Antibody variants against a fungal ACB domain

The target was an ACB (acyl-CoA-binding) domain-containing protein from the leotiomyceta fungi. Its site was a mostly helical surface where exposed leucines lay among acidic side chains and lysines.

Target sequence: MPAQQSAEFKKAAEDSRKLKAKPTDNELLELYGLFKQGTQDPPFEQSKAPGMFELKEKAKRGAWEKVHKEGVTAANAQKKYVALVESLKKKYGHN

Starting antibody Fv: VH: QITLKESGPTLVKPTQTLTLTCTFSGFSLTTTLIEVSWIRQPPGKALEWLASIDYIDEKDYNPSLKSRLTVTKDTSKNQVVLTMTNMDPVDTATYYCARAEFFTLDYWGQGTLVTVSS VL: DIQMTQSPSSLSTSVGDRVTITCRASQDIKDNLAWYQQKPGKAPKLLIYDADDLQSGVASRFSGSGSGTDFTFTISSLQPEDVATYFCQQNHVYPFTFGQGTKLEIK

Predicted starting complex, target first:
Amino acid sequence: MPAQQSAEFKKAAEDSRKLKAKPTDNELLELYGLFKQGTQDPPFEQSKAPGMFELKEKAKRGAWEKVHKEGVTAANAQKKYVALVESLKKKYGHN
Amino acid sequence: QITLKESGPTLVKPTQTLTLTCTFSGFSLTTTLIEVSWIRQPPGKALEWLASIDYIDEKDYNPSLKSRLTVTKDTSKNQVVLTMTNMDPVDTATYYCARAEFFTLDYWGQGTLVTVSS
Amino acid sequence: DIQMTQSPSSLSTSVGDRVTITCRASQDIKDNLAWYQQKPGKAPKLLIYDADDLQSGVASRFSGSGSGTDFTFTISSLQPEDVATYFCQQNHVYPFTFGQGTKLEIK
Repeated sequence: MPAQQSAEFKKAAEDSRKLKAKPTDNELLELYGLFKQGTQDPPFEQSKAPGMFELKEKAKRGAWEKVHKEGVTAANAQKKYVALVESLKKKYGHN
Repeated sequence: QITLKESGPTLVKPTQTLTLTCTFSGFSLTTTLIEVSWIRQPPGKALEWLASIDYIDEKDYNPSLKSRLTVTKDTSKNQVVLTMTNMDPVDTATYYCARAEFFTLDYWGQGTLVTVSS
Repeated sequence: DIQMTQSPSSLSTSVGDRVTITCRASQDIKDNLAWYQQKPGKAPKLLIYDADDLQSGVASRFSGSGSGTDFTFTISSLQPEDVATYFCQQNHVYPFTFGQGTKLEIK
């Protein structure tokens, strides 16, 4: 059920926690959506929808849903995640 | 630098309508996930959230006060306006406007004390 | 509405002491909790968001923990400038709701 994670994806996930400054909330939501689509743990269709009033959870699910509905496969989501982390490392600096 | 400032009358009589303006700078209310909230604090008491208006003009109100509250914005002037009808002495409080980013109230105005007294 | 119950209501301790304040939500709010400091005559200042994330520019002696319904705010070593009232607040659902506050004094 969970997707296999590439070495580059695992490295990017580690690097995303080591940025010298905090990314914007939109950048963090995009990372979240790509990460969830890339891992498939669970797949989107098997995941629980948040309650209708849960503010932050709805926003996070919306970011994931966008990636899912664009037809992005787990493998391609991992590649997009890696690319996004690389751009954030250039923008914010990295340890 | 992000700043917010409340303006309006400091003394109103019972039954009157209160209108407060929040003027802010250093951010835009057109930016995704940004909203401006109104919160009040009666002297010596807990904070009470009143209303919020966000970047897509969605408005949310405290259900206990919804019939008395209206929030509007003018994004070109960097202003948000709160109107509260039928004021009563129990509404005496310091009124704050604050920015919320992703539902977190991270910058607050200095507050304005509004006294409701005959 | 989600009620936030905060304890203690007041606390008097010495410079250098560890301070602990607790906050309980009436329902599961996940990690959607913030802690604020308010000095007399001033607006609240955000210290902690998402239960355990430190706001930019806030001293590292401040920390938060917890999830679900039970949350803790800690000052690892109390400083004279930390005299204030501290509030928890949930932002899980509207209406946003606040604890009644803990007044912290130095004896």

Binder residues are marked HC (heavy chain) or LC (light chain) and numbered sequentially along each chain. At the start, aromatic side chains from CDR-H3 and CDR-L3 met target Leu29 and Leu55, while light-chain charges paired with target Glu54 and Lys56. All structures here were predicted by computer, and outcomes were calculated from their interfaces, not measured.

1. The first candidate changed HC Thr32 to Tyr and LC Lys30 to Tyr. The threonine, in CDR-H1, had rested on target Asn26, and the lysine, in CDR-L1, had formed a salt bridge with target Glu54. Predicted binding was diminished, and the start remained the running best. No reliable pose emerged, though losing a charge pair or adding bulk could have been responsible.

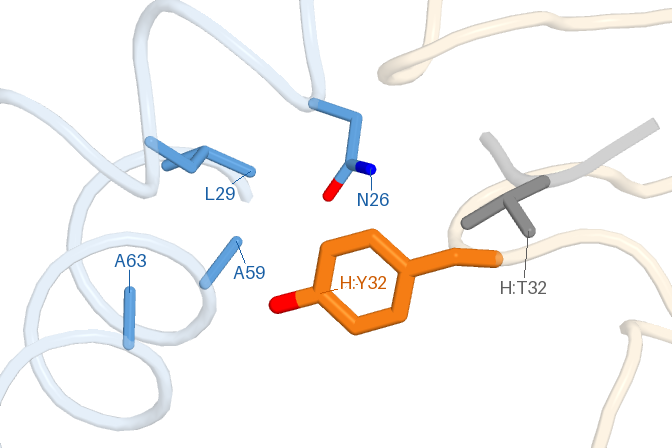
HC Thr32 to Tyr near target Asn26 and Leu29, with the old side chain gray, the new one orange and target residues blue. The close-ups each come from a single predicted structure, whose polar contacts are dashed; the text follows the consensus of the predictions, so the two can differ.

2. Next came HC Leu33 to Gln in CDR-H1 and HC Phe102 to Tyr in CDR-H3. Both old residues had touched target Leu29, and the ring also reached target Asp25, Lys56 and Ala59. In this binder, the pair boosted predicted binding, making it the running best. Those contacts persisted except at Ala59, and polar links appeared elsewhere: HC Thr32 with target Asn26, HC Glu58 with target Lys58, and LC Asn32 with target Lys56. More polar side chains may have suited this charged surface, but neither mutation was tested alone.

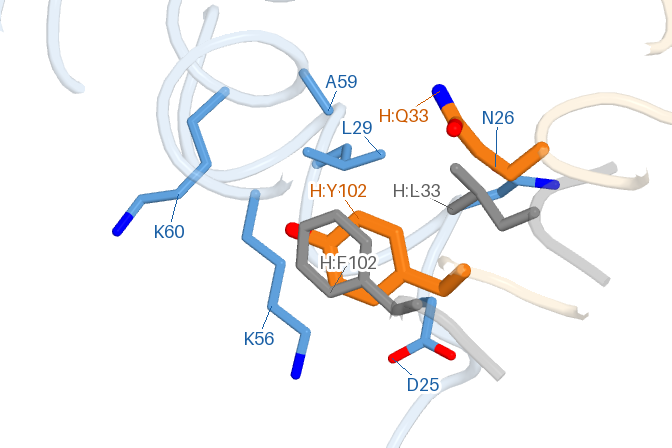
HC Phe102 to Tyr and HC Leu33 to Gln beside target Asp25, Leu29 and Lys56.

3. HC Phe103 to Trp was paired with LC Val93 to Phe in CDR-L3. The old ring had lain against target Leu55 and Lys56, and the valine against target Phe53. Once both were in the sequence, computed affinity was far lower. The complex could not be modelled with confidence; larger side chains may have crowded a close fit.

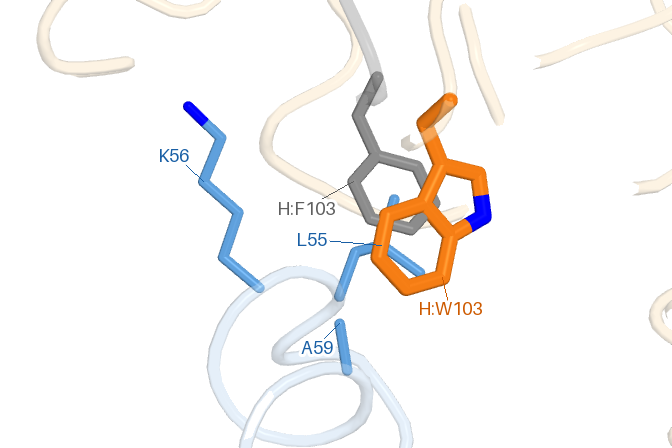
HC Phe103 to Trp beside target Leu55, Lys56 and Ala59.

4. This candidate carried HC Thr32 to His and HC Tyr102 to Gln. The threonine had made a backbone hydrogen bond to target Asn26, while the tyrosine had spanned target Asp25, Leu29 and Lys56. All told, the variant was predicted to bind far more weakly. Its placement was uncertain, but glutamine would plausibly lack the ring's broad packing surface.

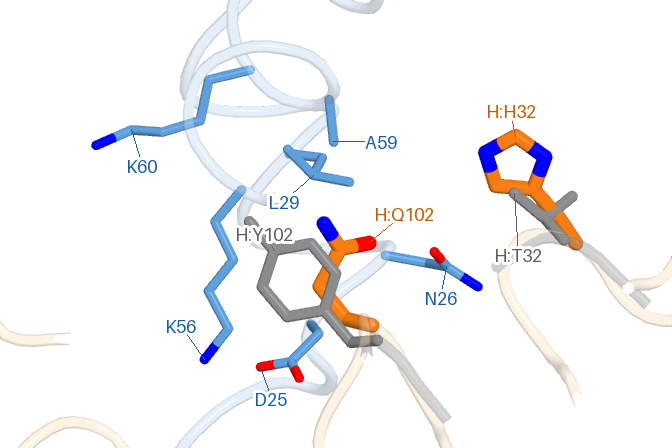
HC Tyr102 to Gln and HC Thr32 to His, with target Asp25, Asn26, Leu29 and Lys56.

5. HC Glu101 to Arg replaced an acid sitting close to target Asp25, and HC Tyr102 to Phe removed the hydroxyl from the ring over target Asp25, Leu29 and Lys56. Modelled affinity worsened sharply. The arginine formed a salt bridge with target Asp25 but approached the positive target Lys22. Although the ring regained target Ala59, the binder lost polar links to target Asn26, Glu57 and Lys58, which may have outweighed the new charge pair.

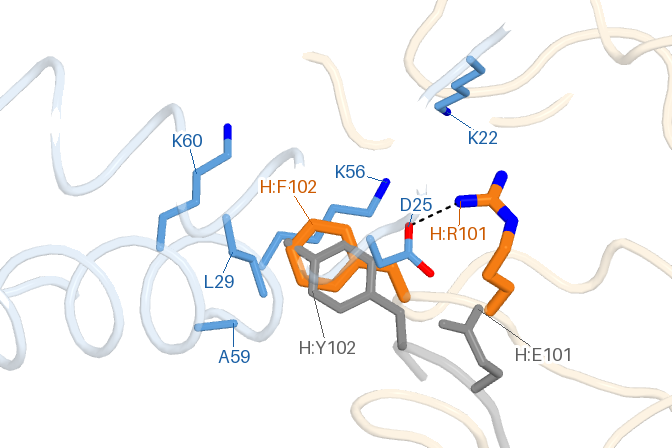
HC Tyr102 to Phe and HC Glu101 to Arg near target Lys22, Asp25 and Leu29.

6. HC Tyr102 to Arg came with LC His92 to Gln. The tyrosine had covered target Leu29 and its neighbours; the histidine, in CDR-L3, had touched target Glu54 and shared a backbone hydrogen bond with target Leu55. Following these mutations, the binder was expected to bind much more weakly. There was no trustworthy pose, but a flexible, charged arginine seemed a poor partner for a leucine.

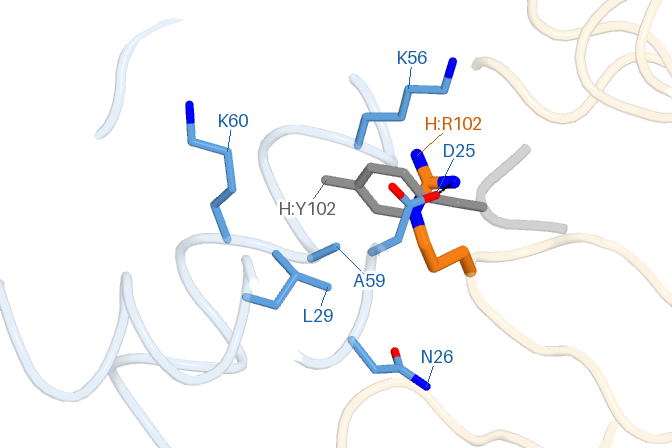
HC Tyr102 to Arg among target Asp25, Asn26, Leu29 and Lys56.

7. HC Phe103 to Asp replaced the ring against target Leu55 and Lys56, while LC Asn32 to Pro replaced a CDR-L1 hydrogen-bond partner of that lysine. The mutant's predicted binding was greatly diminished. Its contacts could not be assigned. Aspartate probably suited the nonpolar contact poorly, and proline, which has no polar side chain, might also have distorted the loop.

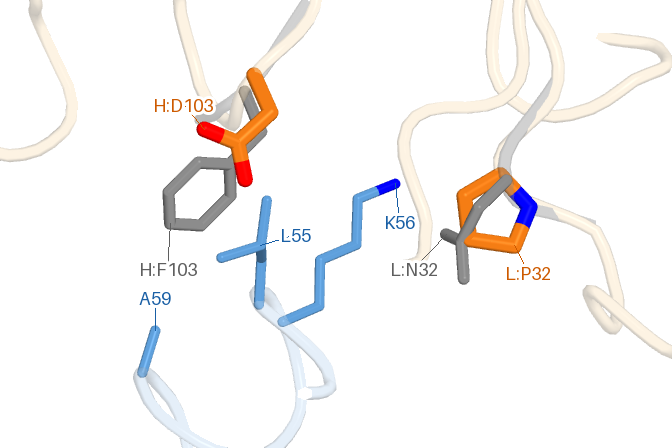
HC Phe103 to Asp and LC Asn32 to Pro, overlaid on the earlier design's pose by target Leu55 and Lys56.

8. Two side chains shrank with HC Glu58 to Asp and HC Phe103 to Leu. The CDR-H2 glutamate had paired with target Lys58, and the ring had met target Leu55 and Lys56. In this binder, the mutations greatly reduced computed binding. Both new residues kept those partners, but HC Thr32 lost its packing against target Asn26, and LC Lys30 lost a salt bridge with target Glu57. Shorter side chains may have shifted how the antibody sat.

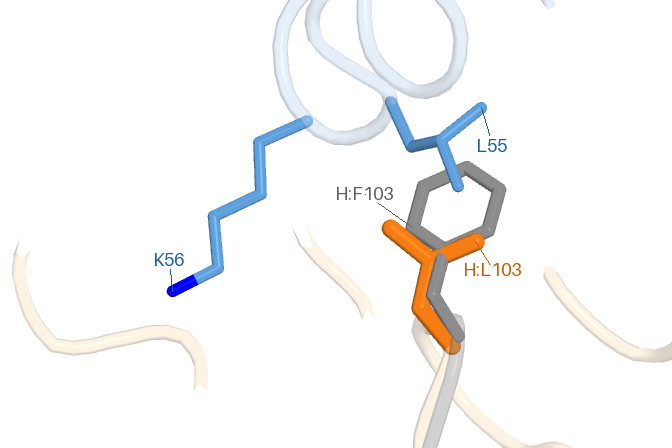
HC Phe103 to Leu by target Leu55 and Lys56, with the old binder overlaid on the new pose.

9. In CDR-H1, HC Thr32 to Asn accompanied HC Gln33 to Leu, a return to the starting residue. The old side chains had contacted target Asn26 and Leu29, respectively. With both in the sequence, predicted affinity was higher, and this became the running best. The asparagine hydrogen-bonded to target Asn26, and the leucine reached target Asp25, Asn26 and Leu29. Together, these contacts perhaps outweighed the lost bond between LC Asn32 and target Lys56.

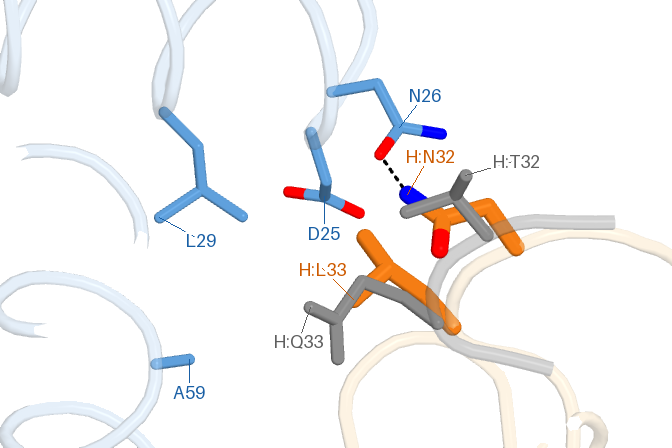
HC Gln33 to Leu and HC Thr32 to Asn beside target Asp25, Asn26 and Leu29.

10. HC Phe103 to Ala was combined with LC His92 to Met. Between them, the old residues had contacted target Glu54, Leu55 and Lys56. Overall, the variant was modelled as binding far more weakly. No dependable arrangement was found, but alanine would likely leave a gap where the ring had been.

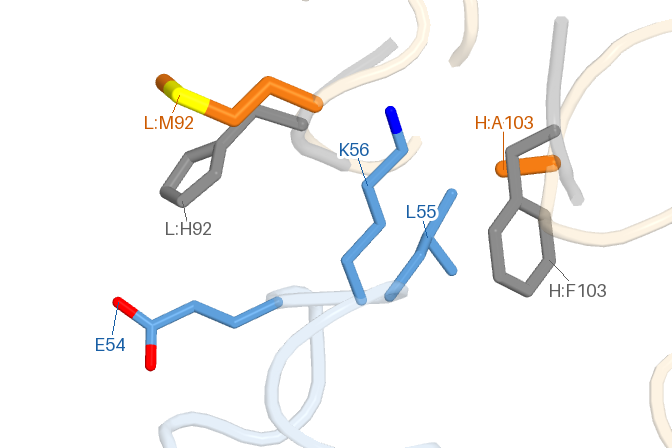
LC His92 to Met and HC Phe103 to Ala, with target Glu54, Leu55 and Lys56.

11. HC Tyr102 to Arg appeared here with LC Lys30 to Ser. The tyrosine had touched target Asp25, Leu29, Lys56 and Ala59, and the lysine had paired with target Glu57. Expected affinity worsened greatly. The pose was unresolved, though the candidate had given up both an aromatic surface and a salt-bridging charge, and either could have mattered.

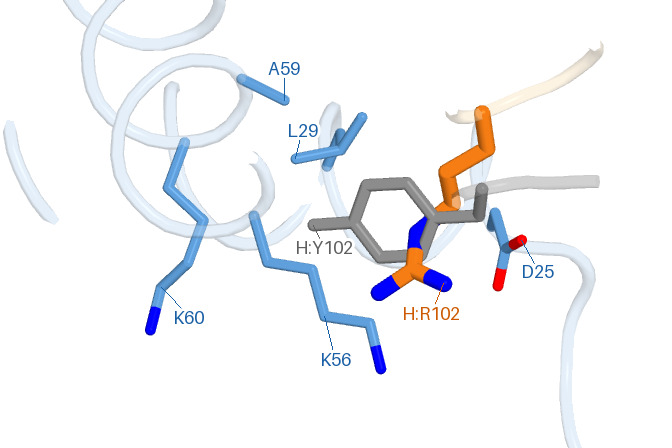
HC Tyr102 to Arg near target Asp25, Leu29, Lys56 and Ala59.

12. HC Tyr55 to His altered a CDR-H2 residue with no consistent target contact, and LC His92 to Lys altered the one against target Glu54 and Leu55. Following these mutations, the binder was predicted to bind more strongly and became the running best. The lysine kept the packing and backbone hydrogen bond, and HC Asn32 gained a backbone bond to target Asn26, while light-chain salt bridges to target Glu57 and Lys22 disappeared. Positive charge near target Glu54 may have helped, but the contacts did not clearly explain the gain.

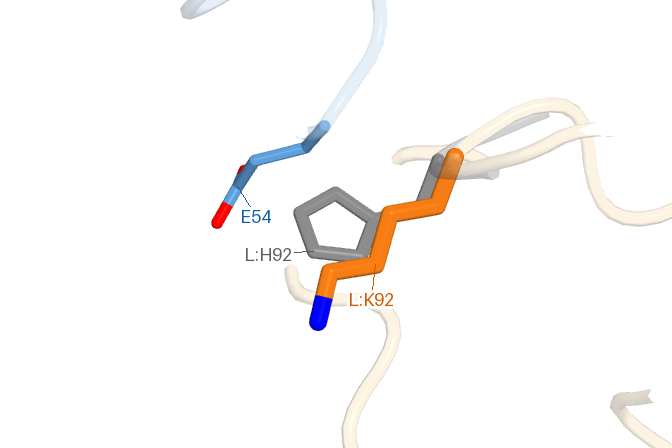
LC His92 to Lys beside target Glu54.

13. HC Tyr102 to Glu replaced the ring across target Asp25, Leu29 and Lys56, and LC Asn32 to Arg replaced a residue that only grazed that lysine. Computed binding was severely diminished in this mutant. Without a convincing pose, repulsion was only a possible cause: each mutation could have put like charges together.

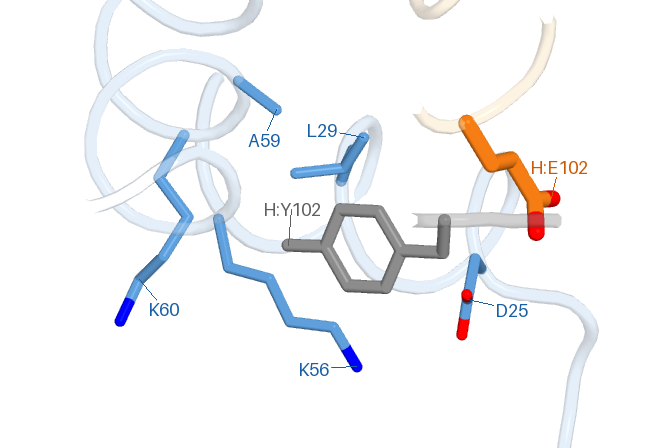
HC Tyr102 to Glu among target Asp25, Leu29 and Lys56.

14. HC Glu101 to Pro was paired with LC Phe96 to Ile. The glutamate had sat near target Asp25, and the CDR-L3 ring against target Leu55. In this binder, the pair sharply reduced predicted binding and left the docking uncertain. Any relief from removing the acid may have been outweighed by a reshaped CDR-H3 or poorer cover for the leucine.

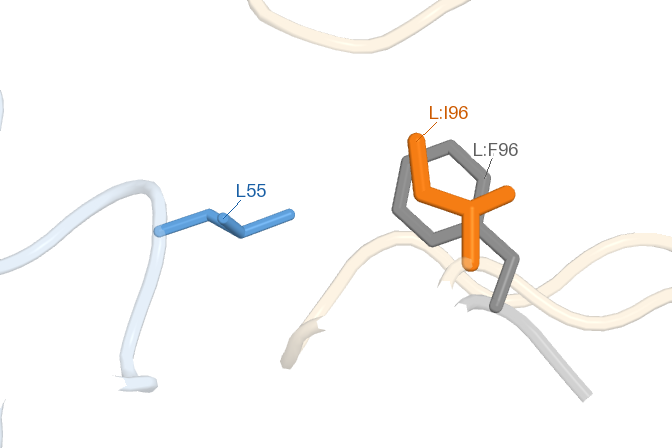
LC Phe96 to Ile beside target Leu55.

15. HC Tyr102 to Asp came with LC Phe96 to Tyr. The first ring had contacted target Asp25, Leu29 and Lys56, the second target Leu55. Once these were in place, modelled affinity was far lower. LC Tyr96 still touched the leucine, but HC Asp102 lost the ring's packing and put negative charge near target Asp25, a likely contributor to the drop.

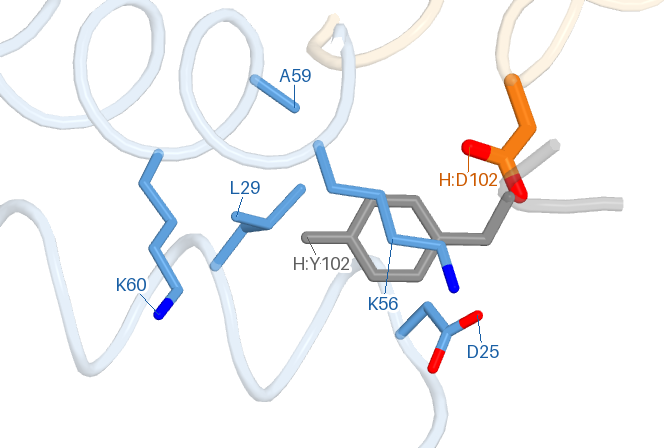
HC Tyr102 to Asp near target Asp25, Leu29 and Lys56.

The best design overall was candidate 12, which ranked far above the start and had a confidently predicted interface. It carried HC Thr32 to Asn, HC Tyr55 to His, HC Phe102 to Tyr and LC His92 to Lys.

Final sequence: VH: QITLKESGPTLVKPTQTLTLTCTFSGFSLTTNLIEVSWIRQPPGKALEWLASIDHIDEKDYNPSLKSRLTVTKDTSKNQVVLTMTNMDPVDTATYYCARAEYFTLDYWGQGTLVTVSS VL: DIQMTQSPSSLSTSVGDRVTITCRASQDIKDNLAWYQQKPGKAPKLLIYDADDLQSGVASRFSGSGSGTDFTFTISSLQPEDVATYFCQQNKVYPFTFGQGTKLEIK

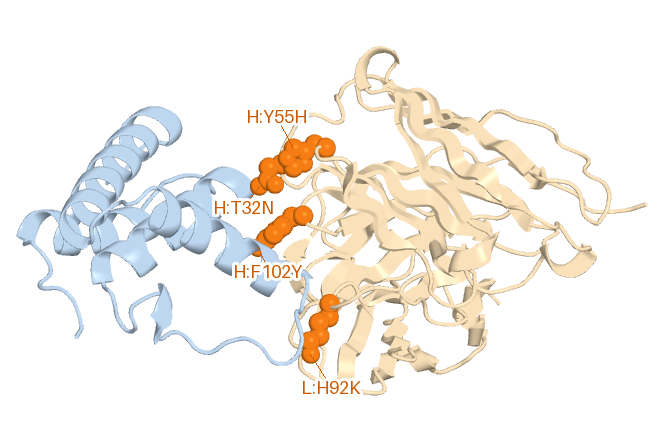
The final complex, with the target pale blue, the binder pale orange and side chains that differ from the start as orange spheres.

The predictions favored aromatic cover for the target's two leucines: HC Tyr102 over target Leu29, and HC Phe103, LC Tyr94 and LC Phe96 around target Leu55. Alongside these, they favored a hydrogen-bonding HC Asn32 and a nonpolar HC Leu33 against the helix bearing target Asn26. Complementary charges completed the interface, with LC Asp50 at target Lys56, and LC Lys30 and LC Lys92 by target Glu54.

Because mutations came in pairs, the warnings were clearest where a pattern repeated. The predictions disfavored every candidate that put a charged or nonaromatic residue at HC 102, and every one that replaced HC Phe103, whether with something larger, smaller or acidic. On thinner evidence, they also argued against new prolines in the contact loops and new like charges near target Lys22, Asp25 or Lys56.